# Editing a minibinder against an HxlR-type helix-turn-helix protein

A tyrosine on a strand of the target, offering both an aromatic face and a hydroxyl group, marked a site bordered by arginine-rich helices and a proline-bearing loop. The target was an HTH hxlR-type domain-containing protein, and the binder was a helical minibinder of 68 residues. All structures and binding effects described here were inferred by computation, and none was observed in an experiment.

Target sequence: MSLHDTSKSSNCNAMSDVLNRIGDKWSVMVVGMLGRNGTLRFNELKRLINGVSQRMLTLTLRNLERDGLVTRTIYPEVPPRVEYGLTELGKTLQVPISGLWDWSAEHHGSIIDARAIYDARESTVAAAEPRKVAYAGD

Starting binder: PIELSPEFRAALREIRSQVAEAVAKGASDDELDDLHHFLFEQIIRGPFSDEEVEIGLKLIARLIREAQ

Folding the sequences together gives this model.
Amino acid sequence: MSLHDTSKSSNCNAMSDVLNRIGDKWSVMVVGMLGRNGTLRFNELKRLINGVSQRMLTLTLRNLERDGLVTRTIYPEVPPRVEYGLTELGKTLQVPISGLWDWSAEHHGSIIDARAIYDARESTVAAAEPRKVAYAGD
Amino acid sequence: PIELSPEFRAALREIRSQVAEAVAKGASDDELDDLHHFLFEQIIRGPFSDEEVEIGLKLIARLIREAQ
């Protein structure tokens, strides 16, 4: 096969790199929270993003800064205050993220309902067999 | 055992000093979270080996947790 097919590999690499930002829930949550709230201190972001650890949020913000999606501003107080906001590029990424947020808000209940139905059916199948697959007609 | 650079040993002393100062000033849990983040950034941006970074990050987390 020809090496001149690198354009398809290049598109896959670009999409893969972008998905590393969107596919990481902490990055999506950070961009979403900064878009909704504007510039925030680190502790404010940590409180708004339930479940994120100090380490994970710090590394997430560093990666977003490295990719030009957030700005980092240090104020020389004691102790120092660090604030984050979206860049203009970061604001453009917020558009598809907002679509995902809207979809989630509209359909999360349906996902929970479907999960509950599935789990109830799996429990009924397990109970009908003495163990995992004792009888086909149970 | 890992040999720690003099620069890194100085950074560890500075970390301990800054946490102690924040505690002495009555820093809130929110302020300690901000300090944790600031010190974390200082370590990962410093000229330290991967092993030194992990040691520093673990120390910061322990000191902040103990202060809260």

Edits were made only to the binder. Each mutant was built from, and compared with, the parent sequence, meaning the best design up to that point.

## 1. D34L

With D34L in the binder, predicted affinity for the target fell steeply. On binder helix 2, D34 had formed a salt bridge with target R41 and a hydrogen bond to the backbone of target N43. Leucine is similar in size but can make neither interaction, which probably explains why the mutant could not be placed reliably.

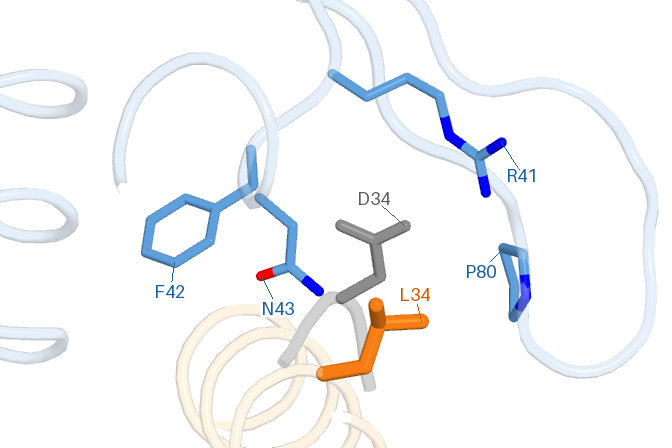
D34L near target R41, F42, N43 and P80, with the old side chain gray, the new one orange and target residues blue. The close-ups each come from a single predicted structure, whose polar contacts are dashed; the description keeps to bonds found in a majority of the models.

## 2. F38A+E41G

Introducing F38A+E41G brought a large decline in predicted binding. Binder F38 had rested against target I74, P80 and V82, while binder E41 had touched target T58 and paired with R72. No dependable complex emerged. Lost hydrophobic contact, a lost charge pair or glycine's tendency to loosen helices could each have contributed.

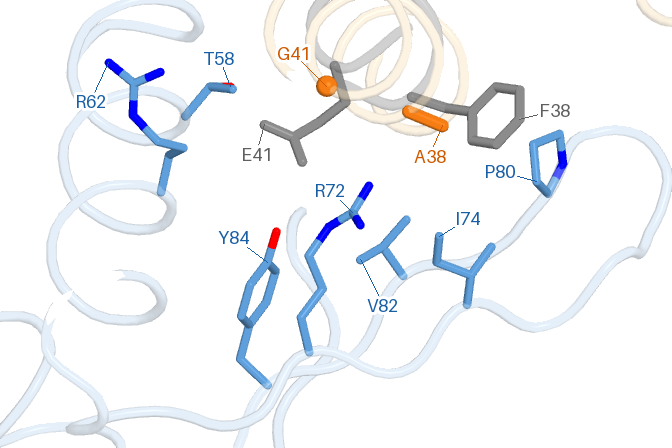
F38A+E41G near target T58, R72, I74, P80 and V82.

## 3. D34W+E54Y

For D34W+E54Y, modelled binding was far lower. Aromatic rings replaced acids that had formed salt bridges, D34 with target R41 and E54, on binder helix 3, with target R55. The binding geometry became uncertain. The first mutant suggested that losing D34 could suffice, leaving the cost of E54Y unknown.

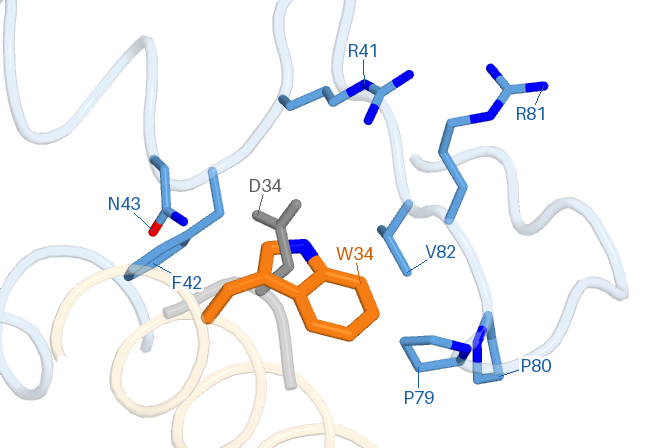
D34W near target R41, F42, N43 and P80.

## 4. F38Y+L57Y

As a result of F38Y+L57Y, predicted affinity increased. Binder Y38 preserved the ring contacts with target I74, P80 and V82. On helix 3, Y57 lay against target R55, which leucine had only grazed. Tyrosine can offer arginine a broad surface, a plausible source of the gain, although neither edit was tested alone. This mutant became the parent sequence.

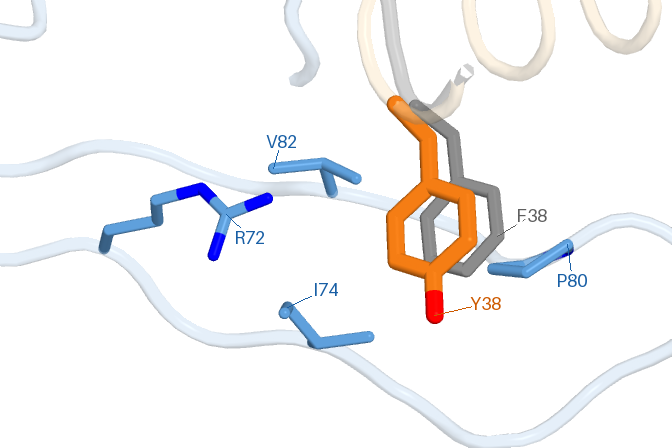
F38Y near target R72, I74, P80 and V82.

## 5. H37F+Y57L

The H37F+Y57L mutant was expected to bind far less tightly than the parent sequence. Binder H37 had hydrogen-bonded to target T58 and Y84. Phenylalanine still touched both, along with target F42, but lost those bonds and the contact with V82. L57 gave up most contact with target R55, and binder D30 and D34 no longer nestled against target N43. Leaving hydroxyls without a partner was one likely cost among several.

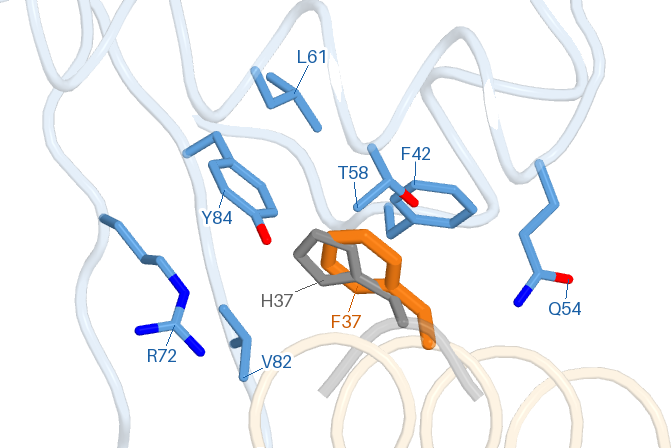
H37F near target F42, T58, V82 and Y84.

## 6. I44L

When the binder carried I44L, its predicted affinity rose. On helix 2, isoleucine had touched target R62. Leucine kept that contact, reached target L59 and added a backbone hydrogen bond with R62. Moving the side-chain branch farther from the backbone apparently improved the fit, and leucine also suits helices well. I44L joined the parent sequence.

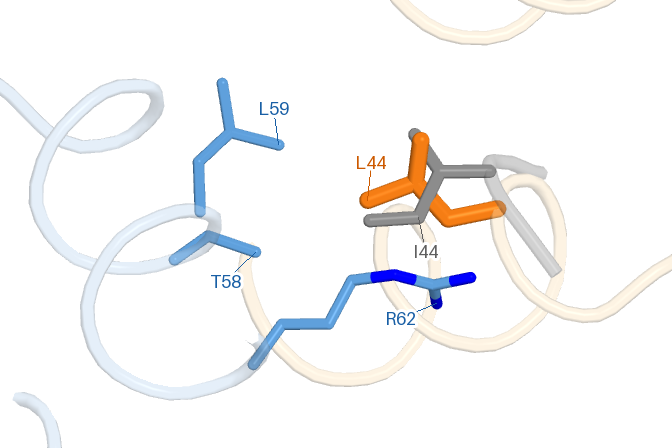
I44L near target T58, L59 and R62.

## 7. A22W+D34W

Introducing A22W+D34W caused a sharp decline in computed binding. On binder helix 1, W22 touched target P79 as alanine had. W34 met target P80 but surrendered the salt bridge to R41 and the hydrogen bonds to N43. Binder E21, K25 and A27 also lost their contacts with the target's V78–P79 loop, suggesting that the added bulk displaced this part of the binder.

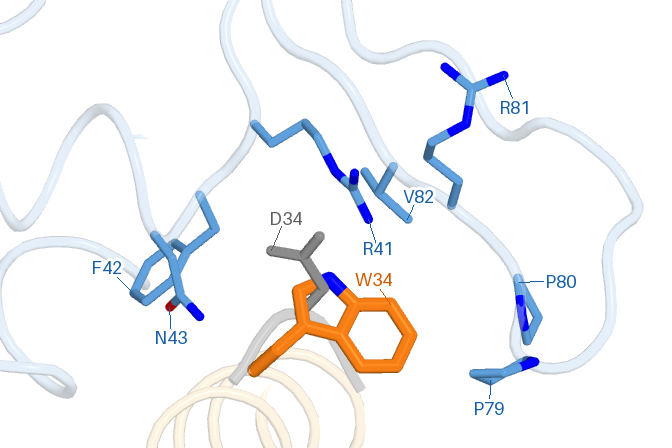
D34W near target R41, N43, P79 and P80.

## 8. K25A+H37D

For K25A+H37D, predicted binding was higher. Binder A25 withdrew almost entirely from target V78. D37 had less surface contact than histidine but retained target F42 and the hydrogen bonds to T58 and Y84. Binder E41 gained a salt bridge with target R62, while binder E31 left target P79.

A carboxylate accepts hydrogen bonds well, and both edits made the binder more negative opposite a basic surface. Either effect may have helped, and both edits entered the parent sequence.

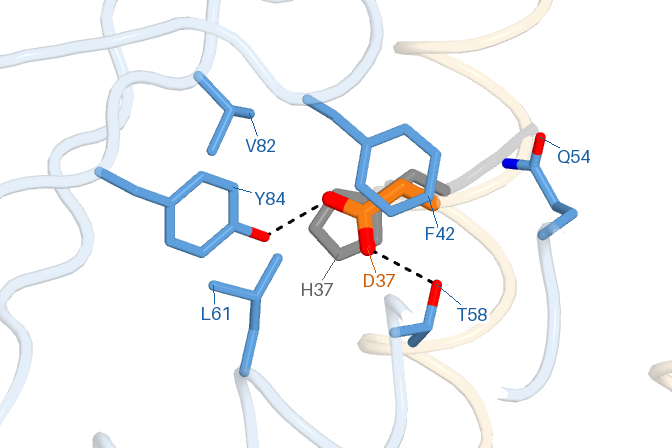
H37D near target F42, T58, V82 and Y84.

## 9. H36Y

With H36Y, modelled affinity held about level. On binder helix 2, tyrosine kept histidine's contact with target Q54, reached F42 and hydrogen-bonded to the backbone of R55. Binder D37 gained contact with target Y84, but binder D33 lost its backbone hydrogen bond with target Q54. The changes may have offset one another, and H36 stayed.

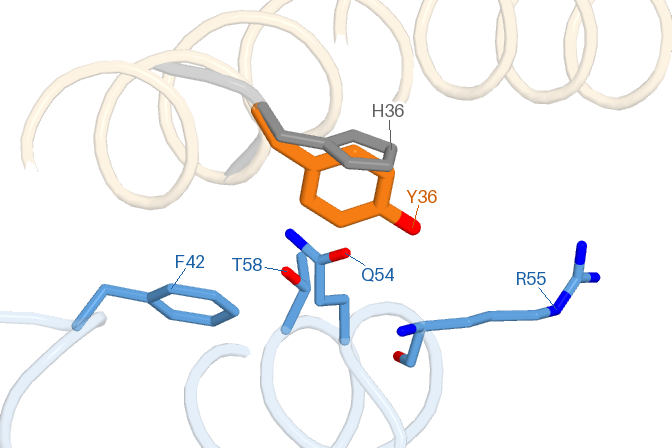
H36Y near target F42, Q54 and R55.

## 10. D30S+D37N

The D30S+D37N mutant was predicted to bind less tightly than the parent sequence. On helix 2, S30 lost aspartate's salt bridge with target R47 and scarcely reached N43. N37 preserved the contact with target F42 and the bonds to T58 and Y84. Both edits removed negative charge, so weaker electrostatic attraction was a reasonable inference, with the broken salt bridge its most visible sign.

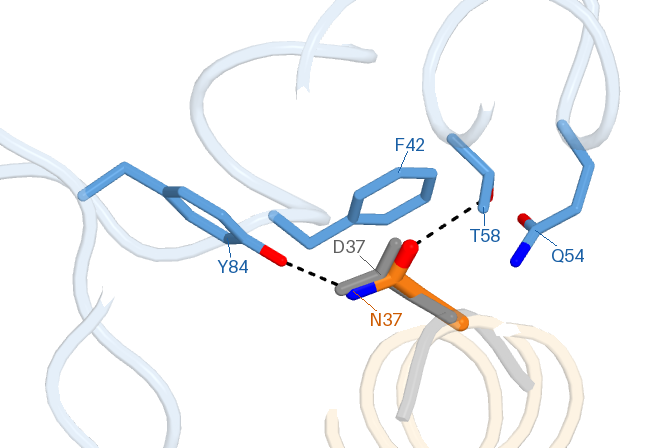
D37N near target F42, Q54, T58 and Y84.

## 11. E21A

When the binder carried E21A, its predicted affinity held steady. Glutamate on helix 1 had leaned against target V78, which alanine hardly reached. This peripheral contact, where the charge had no partner, seemed to contribute little. The parent sequence kept E21.

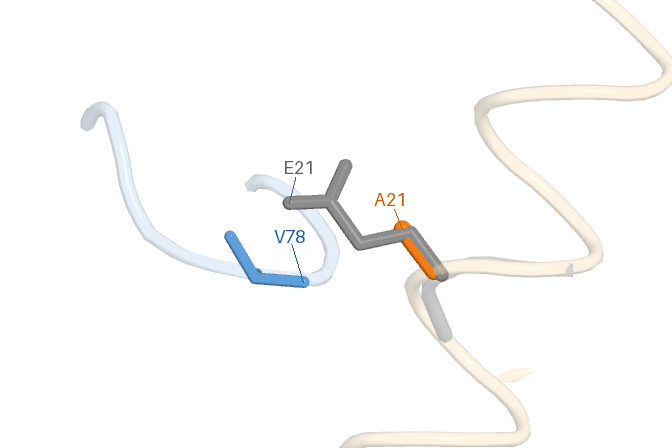
E21A beside target V78.

## 12. D37Q+Y57L

Introducing D37Q+Y57L produced a large drop in predicted binding. The longer Q37 still met target F42 and bonded to T58, but exchanged its hydrogen bond with Y84 for one with Q54. L57 again fell short of target R55. Despite some new contacts elsewhere, binder D30 lost target N43 and R47. Glutamine may have shifted helix 2, although its effect could not be separated from the loss of Y57.

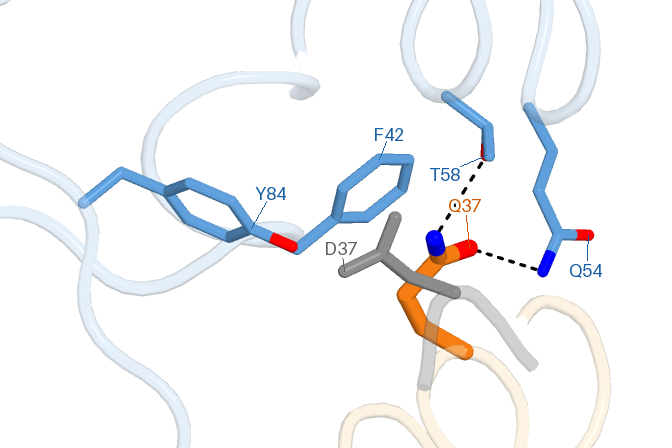
D37Q near target F42, Q54, T58 and Y84.

## 13. Y38K+E41N

For Y38K+E41N, computed binding was much lower. Lysine replaced the binder ring that had covered target I74, P80 and V82, and asparagine removed the charge paired with target R62. No trustworthy arrangement was found. A positive charge facing a hydrophobic patch amid arginines was a likely liability, though E41N may have added to it.

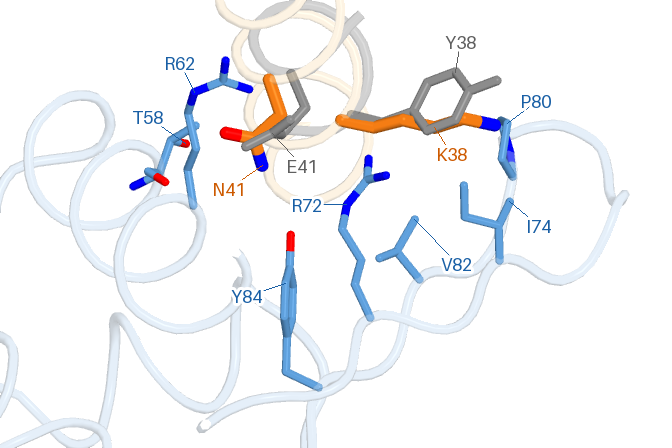
Y38K+E41N laid onto the earlier design's pose, near target R62, R72, I74, P80 and V82.

## 14. D37A+Y38K

As a result of D37A+Y38K, predicted affinity decreased greatly. Alanine could not supply D37's hydrogen bonds to target T58 and Y84, and lysine again removed the ring from the target's hydrophobic patch. With neighbouring polar and nonpolar contacts disrupted together, the binder's position was unresolved, as was each edit's share of the loss.

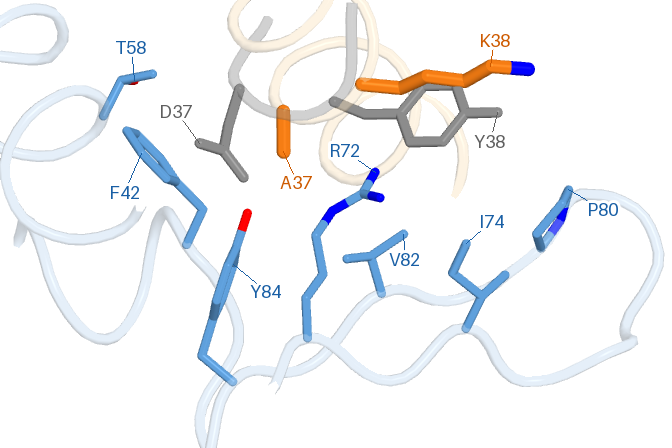
D37A+Y38K near target F42, T58, I74, P80, V82 and Y84.

## 15. A25F+D34Q

The A25F+D34Q mutant was expected to bind much less tightly than the parent sequence. F25 restored contact with target V78, and binder D30 gained a hydrogen bond to target N43. Q34 touched target R41 and N43, but without aspartate's salt bridge or hydrogen bonds. Polarity alone appeared insufficient at position 34, though F25 could also have contributed.

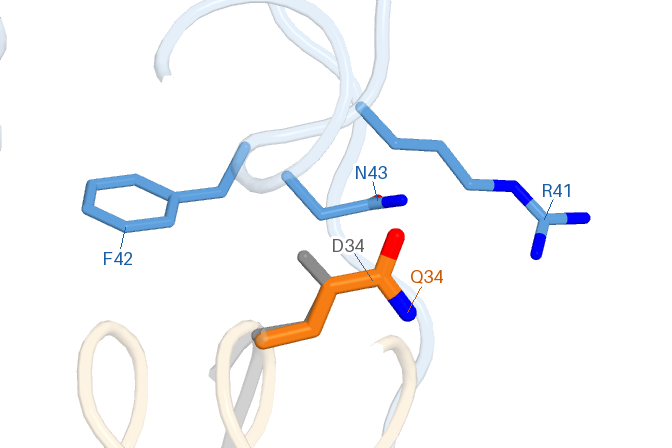
D34Q near target R41, F42 and N43.

## 16. D34F+Y38W

With D34F+Y38W in the binder, modelled affinity fell sharply. Phenylalanine removed the polar links to target R41 and N43, while tryptophan enlarged the ring facing target I74, P80 and V82. No credible complex was obtained. Because every earlier replacement of D34 had accompanied a large loss, this mutant said little about tryptophan at position 38.

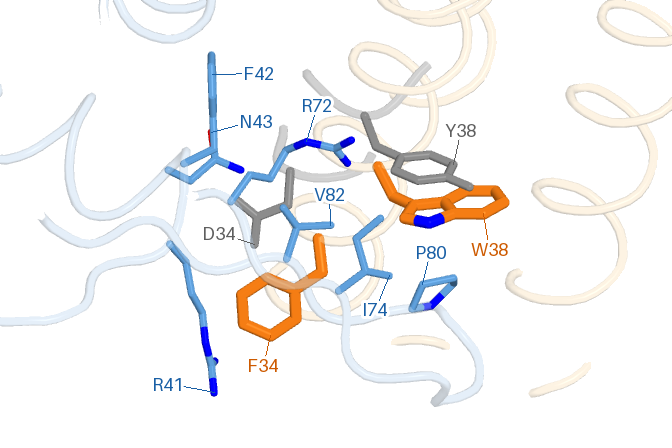
D34F+Y38W near target R41, N43, I74, P80 and V82.

## 17. D30S+D34T

Introducing D30S+D34T led to a steep decline in predicted binding. These edits removed the acids paired with target R47 and R41, and the binder could no longer be positioned with confidence. D30S had been part of a milder loss in mutant 10, which suggested that threonine's hydroxyl was a poor substitute for the carboxylate at position 34.

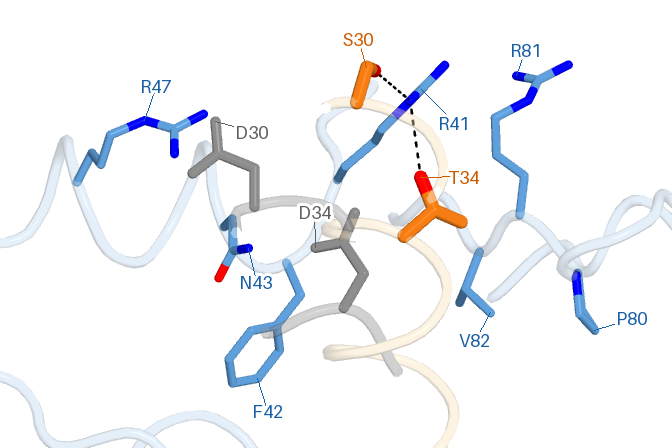
D30S+D34T near target R41, N43 and R47.

## 18. E41Y

For E41Y, predicted binding was essentially steady. Tyrosine stayed against target R62 and R72, giving up the salt bridge with R62 but replacing a repulsive approach to target E65 with a hydrogen bond. Binder R45 lost both its salt bridge with target E65 and its unfavorable proximity to R62. The trades apparently balanced, and E41 was retained.

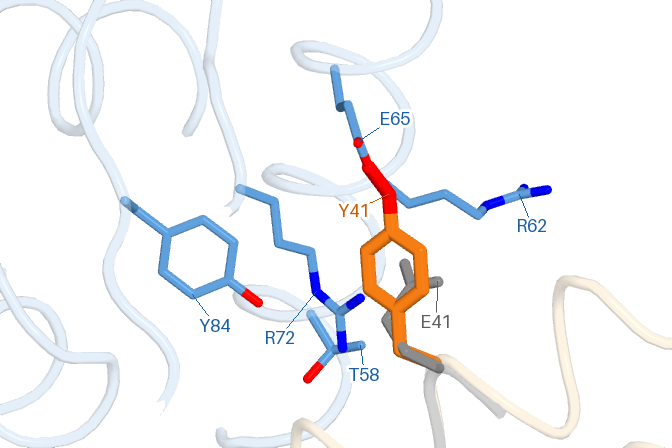
E41Y near target R62, E65 and R72.

## 19. E21R+E54L

As a result of E21R+E54L, computed affinity decreased. Binder R21 only brushed target V78, and L54 made no lasting target contact where glutamate had paired with R55. Since losing the V78 contact had been harmless in mutant 11, the broken salt bridge was the likelier cause, although arginine's added positive charge may also have mattered.

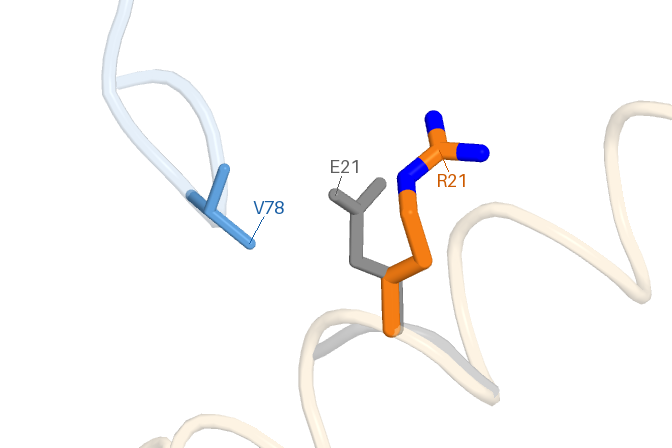
E21R beside target V78.

## The best design

Mutant 8 was the best overall. It carried K25A+H37D+F38Y+I44L+L57Y, had a confidently modelled interface and was predicted to bind far better than the starting design.

Final binder: PIELSPEFRAALREIRSQVAEAVAAGASDDELDDLHDYLFEQILRGPFSDEEVEIGYKLIARLIREAQ

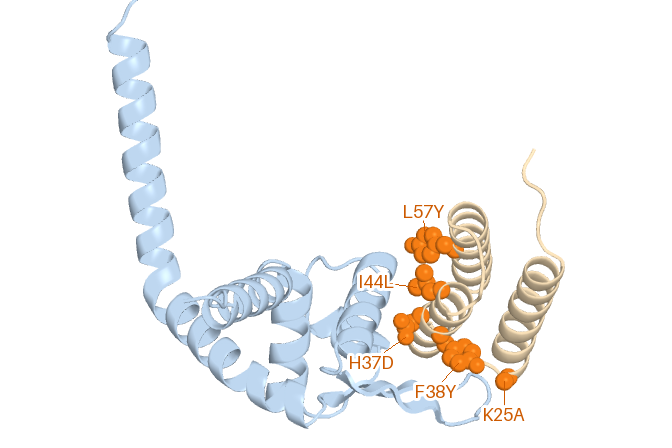
The final complex, with the target pale blue, the binder pale orange and side chains that differ from the start as orange spheres.

## What this target wants from a binder

The predictions favored an acidic face on binder helix 2, with hydrophobic side chains at selected positions. The clearest preference was for D34, linking target R41 and N43: every mutant that replaced it did far worse, including the single edit to leucine. At binder position 37 they favored a short hydrogen-bonding side chain reaching both target T58 and Y84, with aspartate in the best design. Binder D30 and E54 appeared worth keeping opposite target R47 and R55, although the evidence for these positions and for 37 came from paired edits.

For nonpolar contact, the predictions favored phenylalanine or tyrosine at binder position 38 against target I74, P80 and V82, and leucine at 44 against target L59 and R62. Binder Y57 against target R55 also accompanied the better designs. There was more freedom at binder position 21, which tolerated alanine, and at 36 and 41, which tolerated tyrosine.

The changes to avoid, by these predictions, were neutralizing the acids at binder positions 30, 34 and 54, replacing the ring at 38 with alanine or lysine, and adding bulk at 34 or 37 at the expense of well-placed hydrogen bonds.